The target was an HNH domain-containing protein from Flavobacteriales.

Target sequence: MKNLNHSKKDCLDFHKAVVSSKNVTKLDPTLKNRLLSLENDIELLYNNFKIKFDTNCLEKTVSNSFPENNKNDLLSLYNYKSKLIQELKLEITTTETNRIINTCQNCTLSEINSFDHILPKEEFSEFVVNPLNLFPSCTICNSYKGKIWNQNGNKIYLNLYLDNLPHLQYLFVDIEYEKNTFGLKFYLENKFGIEDRLFSLIESHYERLHLLKRFSDNGDKVISPLRNQIKPYLKLLDLNEIKSMSIETSNLNRTVFGFNYWESILELSLINNSDFINSL

Starting minibinder (65 residues): MRRRTDADDRRAARFVFLRFVARYLRRRGYDMSGFDEDISNDDLINLLRDRYFGDDDSDFYDLVR

All structures were modelled, and every binding outcome is a prediction drawn from them rather than a measurement.

The first design carried Phe20Gln in helix 1 of the binder. The starting sequence had no reliable pose, so Phe20 had no assignable contacts. In predicted binding, the comparison with the start was roughly a tie. The variant could not be placed reliably either, and the start remained the current lead.

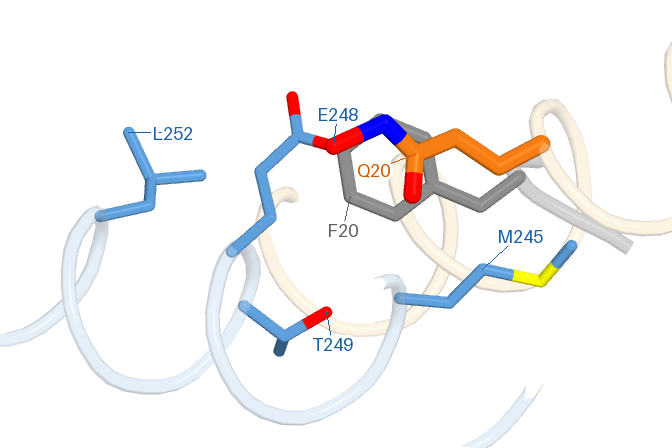
Phe20Gln, with the old side chain in gray, the new one in orange, and target Met245, Glu248, Thr249 and Leu252 in blue. Throughout, dashed lines are the polar contacts of just the one model drawn; a bond that most other predictions lack is treated as absent in the text.

Phe20Asp changed the same position. This variant showed improved predicted binding and became the current lead. A defined pose emerged, with Asp20 against target Met245 and close to the like-charged Glu248. These contacts did not explain the gain, and polarity alone seemed insufficient, since glutamine had not helped.

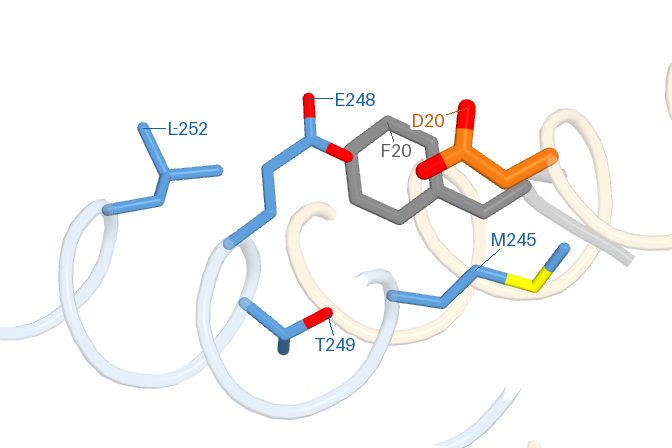
Phe20Asp beside target Met245, Glu248, Thr249 and Leu252.

Phe60Gly+Leu63Phe altered helix 3, where Phe60 rested on target Tyr233 and Leu63 on target Gln229. Modelling suggested far poorer binding, and the pair was dropped. The binder no longer had a dependable pose. Glycine may have removed aromatic packing and loosened the helix, but neither mutation's effect was isolated.

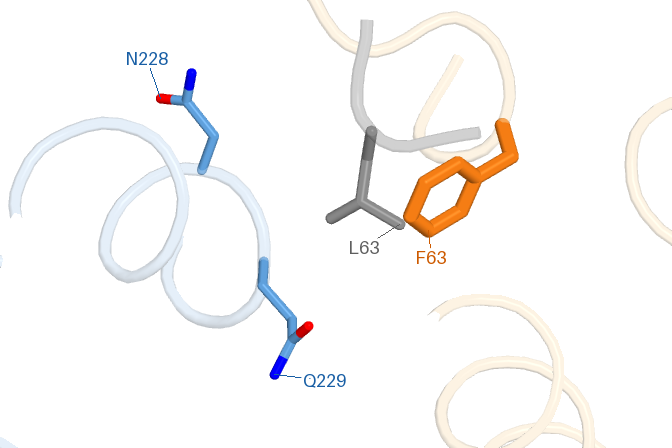
Leu63Phe near target Asn228 and Gln229, with the variant overlaid on the earlier pose.

Tyr52Leu replaced a helix 2 residue that lay against target Leu236 and made a backbone hydrogen bond to target Lys235. Per the model, binding fell far below that of the current lead. No reliable pose remained, suggesting that a smaller, branched side chain could not stand in for tyrosine.

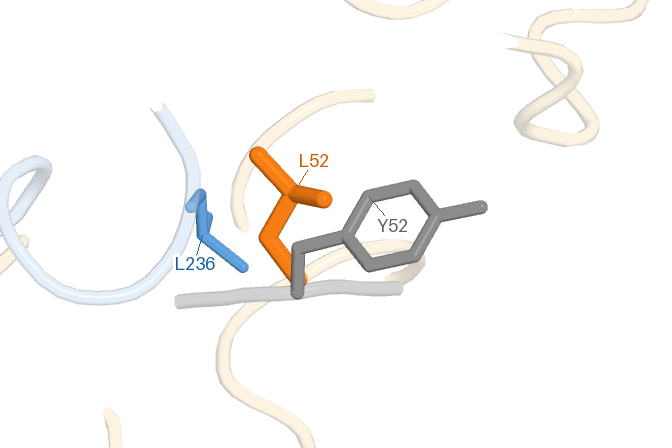
Tyr52Leu beside target Leu236.

Asp9Met changed a helix 1 residue that contacted target Arg99, Val256 and Phe257, forming a salt bridge with the arginine. The predicted advantage went to the variant, which became the current lead. Met9 kept these neighbors without the salt bridge, and its flexible, nonpolar chain probably suited the valine and phenylalanine better. Binder Asp6 gained a backbone hydrogen bond to target Asn102, while binder Arg3 and Arg4 lost contact with target Thr94 and Arg99, respectively.

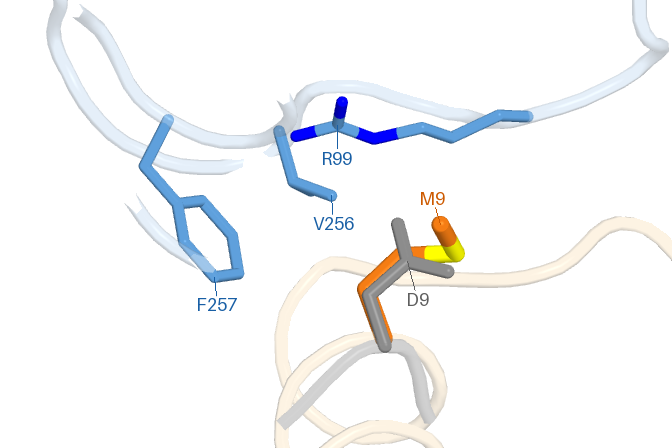
Asp9Met among target Arg99, Val256 and Phe257.

Asp57Phe+Asp59Gly removed two charges from helix 3, where Asp57 had no consistent partner and Asp59 only grazed target Asn228. The variant showed improved computed binding, and both mutations were carried forward. Phe57 settled against target Tyr233, while Gly59 stayed marginal. The added aromatic packing was a plausible cause, although the mutations were not tested separately.

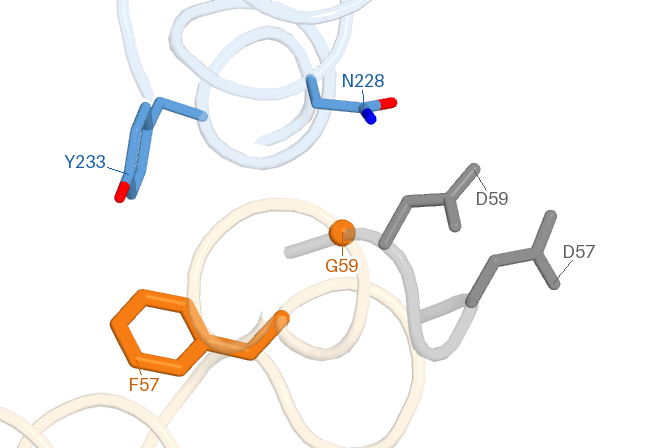
Asp57Phe+Asp59Gly near target Asn228 and Tyr233, with the old binder overlaid on the new pose.

Ala13Ser+Leu63Phe spanned helices 1 and 3. Ala13 brushed target Thr249, Leu252 and Asn253, and Leu63 lay against target Pro225, Asn228 and Gln229. The calculation pointed to poorer binding than the current lead's. Ser13 hydrogen-bonded to Asn253, but Phe63 and binder Arg14 both lost contact with Gln229. That loss may have outweighed the new bond, though it could not be assigned to either mutation alone.

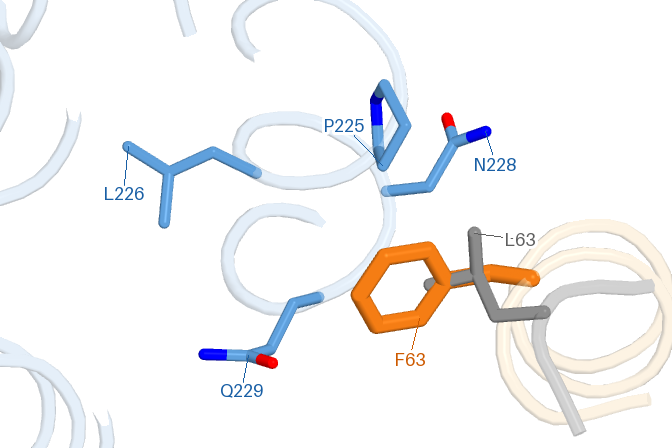
Leu63Phe beside target Pro225, Leu226, Asn228 and Gln229.

Ser33Asp+Tyr52Phe changed a loop serine with no regular target contact and the tyrosine that engaged target Lys235 and Leu236. Modelled binding dropped sharply relative to the current lead. Asp33 found no partner, and Phe52 kept Leu236 but lost the backbone hydrogen bond to Lys235. Binder Phe53 also left Lys235, and binder Arg14 lost its bond to target Gln229. Together with Tyr52Leu, this hinted that tyrosine helped seat helix 2, although Ser33Asp may have contributed.

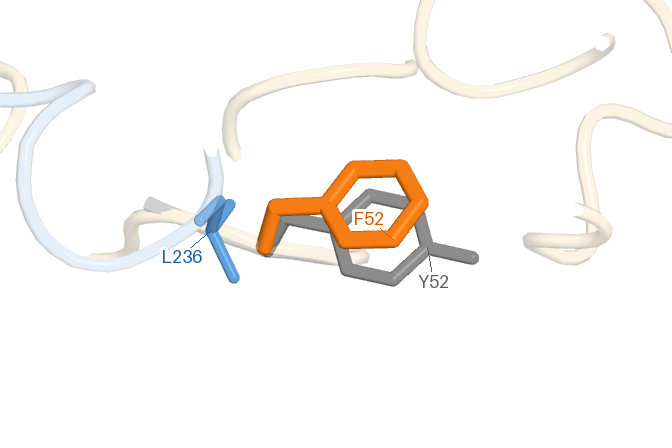
Tyr52Phe beside target Leu236.

Tyr24Arg replaced a helix 1 ring lying across target Leu237, Glu241 and Met245. Predicted binding was about level with that of the current lead, which was retained. Arg24 kept the nonpolar contacts, and both it and binder Arg28 formed salt bridges with Glu241. Losses elsewhere, at target Lys235 and Leu252, may have offset these gains.

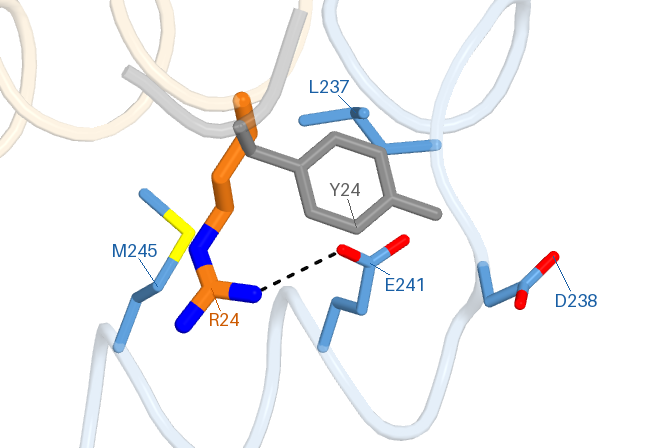
Tyr24Arg near target Leu237, Asp238, Glu241 and Met245.

Asp6Ala changed a helix 1 residue that formed a salt bridge with target Arg99, hydrogen-bonded to target Asn102 and Thr103, and touched target Phe257. The variant showed greatly reduced predicted binding and was discarded. Its pose became uncertain, probably because a methyl group could not sustain the polar network anchoring the binder to this target loop.

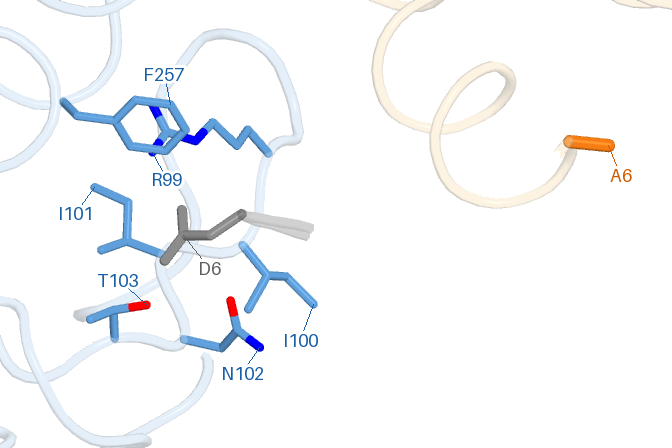
Asp6Ala near target Arg99, Asn102, Thr103 and Phe257, with the variant overlaid on the earlier pose.

Arg4Ile lay in the binder's N-terminal loop, where Arg4 shared a backbone-to-backbone hydrogen bond with target Ile100. Modelling suggested essentially unchanged binding, and the current lead stood. Ile4 preserved the bond and added packing against target Arg99. A contact made through the main chain would be expected to tolerate such an exchange.

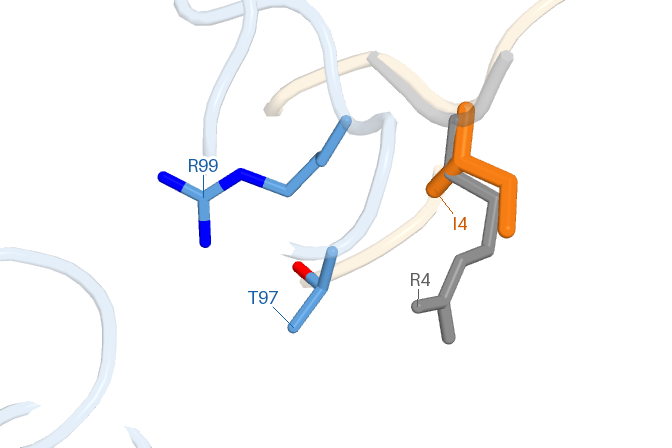
Arg4Ile beside target Thr97 and Arg99.

Asp56Trp replaced the helix 3 partner in a salt bridge with target Lys235. Per the model, binding moved downward from the current lead. Trp56 leaned on target Pro232 instead, and binder Tyr61 gained a hydrogen bond to target Tyr233, but binder Arg14, Phe53 and Leu63 lost contacts. The new interactions apparently did not repay these losses and the missing charge pair.

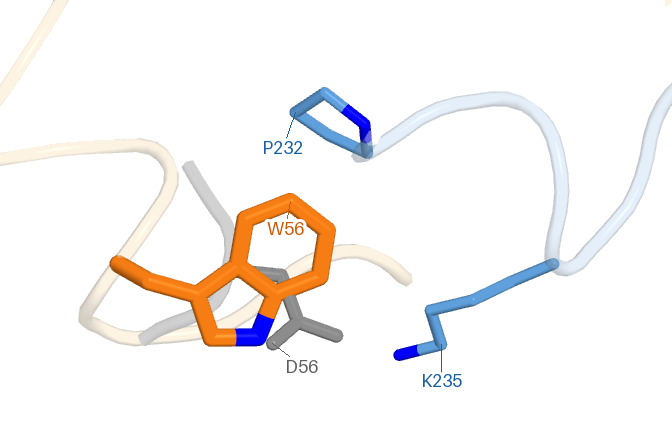
Asp56Trp beside target Pro232 and Lys235.

Ala13Arg returned to the alanine that lightly touched target Thr249, Leu252 and Asn253. The current lead held a large predicted advantage. The binder shifted, Arg13 found no stable partner, and contacts with target Asn98, Leu252 and Lys235 were lost. The site probably lacked room for a long, charged side chain.

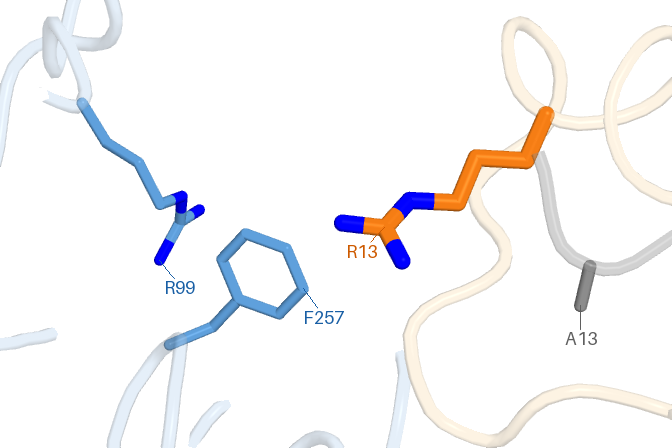
Ala13Arg with target Arg99 and Phe257, the old binder overlaid on the new pose.

Leu18His changed a helix 1 residue resting on target Tyr233. The variant showed reduced computed binding and was not kept. His18 still touched Tyr233 and added a hydrogen bond to it, but binder Arg14, Asp56 and Leu63 lost their links to target Gln229, Lys235 and Pro225, respectively. The polar ring may have unsettled the surrounding interface.

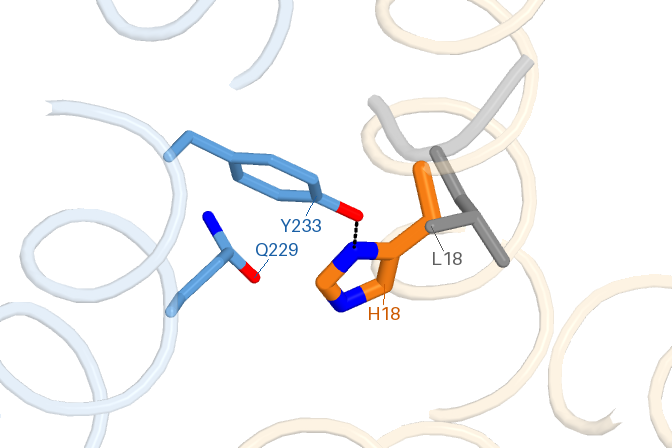
Leu18His beside target Gln229 and Tyr233.

Asp20His replaced the aspartate that sat against target Met245 and near target Glu248. The calculation indicated little change in binding, so Asp20 stayed. His20 kept Met245 and exchanged the like-charge pairing for packing and a hydrogen bond with Glu248. A negative charge therefore seemed unnecessary here, but the contacts did not explain why relieving it brought no gain.

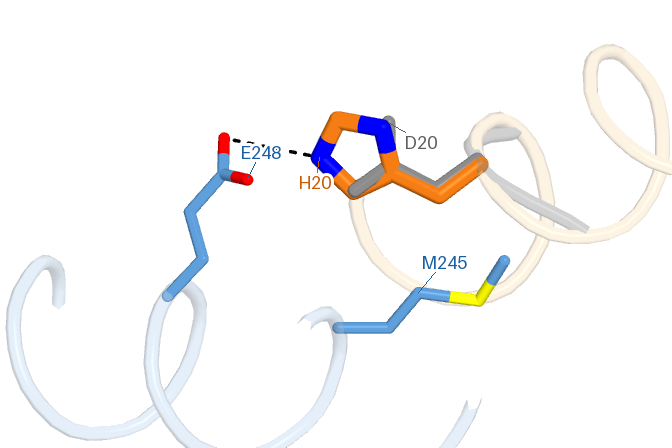
Asp20His beside target Met245 and Glu248.

Phe53Gln changed a helix 2 residue nestled among target Pro232, Tyr233, Lys235 and Leu236. Modelled binding fell steeply relative to the current lead. Gln53 made no lasting contact, and binder Arg14, Leu18 and Val21 lost their holds on target Gln229, Tyr233 and Leu237, respectively. A polar amide was probably a poor substitute for the ring in this largely nonpolar patch.

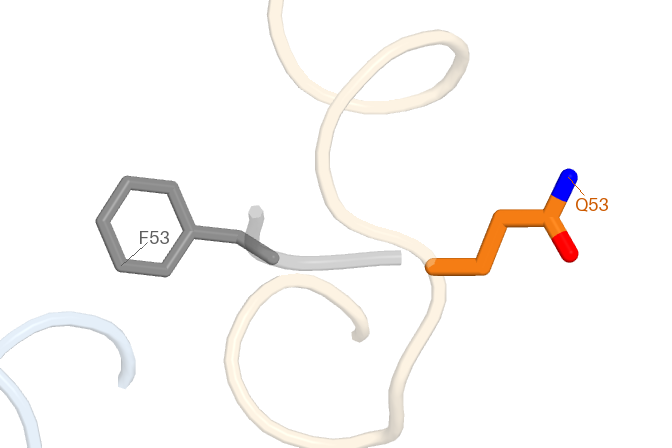
Phe53Gln, with the old binder overlaid on the new pose and no target residue near enough to be drawn.

The best design overall carried Asp9Met+Phe20Asp+Asp57Phe+Asp59Gly. Its interface was modelled with confidence, and its predicted binding was far better than that of the start.

Final sequence: MRRRTDADMRRAARFVFLRDVARYLRRRGYDMSGFDEDISNDDLINLLRDRYFGDDFSGFYDLVR

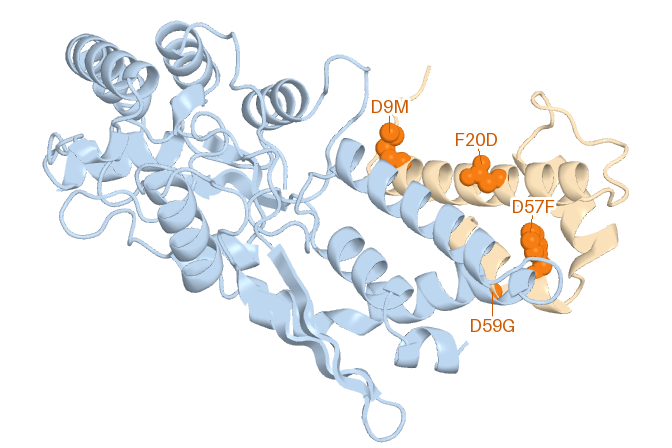
The final complex, with the target in pale blue, the binder in pale orange, and side chains that differ from the start as orange spheres.

The predictions favored a binder that held two regions of the target. Around target Arg99, Asn102, Thr103 and Phe257, they favored a hydrogen-bonding carboxylate at binder position 6 and nonpolar methionine at 9. Along the target helix bearing Tyr233 and the loop after it, they favored binder Tyr52, Phe53 and Leu18 for packing, Asp56 opposite target Lys235, and probably Phe57 and Leu63, which were tested only in paired mutations. Position 13 fared best as a small alanine, whereas 4 and 24 tolerated the substitutions tried and 20 accepted aspartate or histidine. The predictions argued against bulk at 13, polar replacements at 18 or 53, and removing Asp6, Tyr52 or Asp56, and they gave no reward for a new hydrogen bond or salt bridge that came at the cost of established contacts.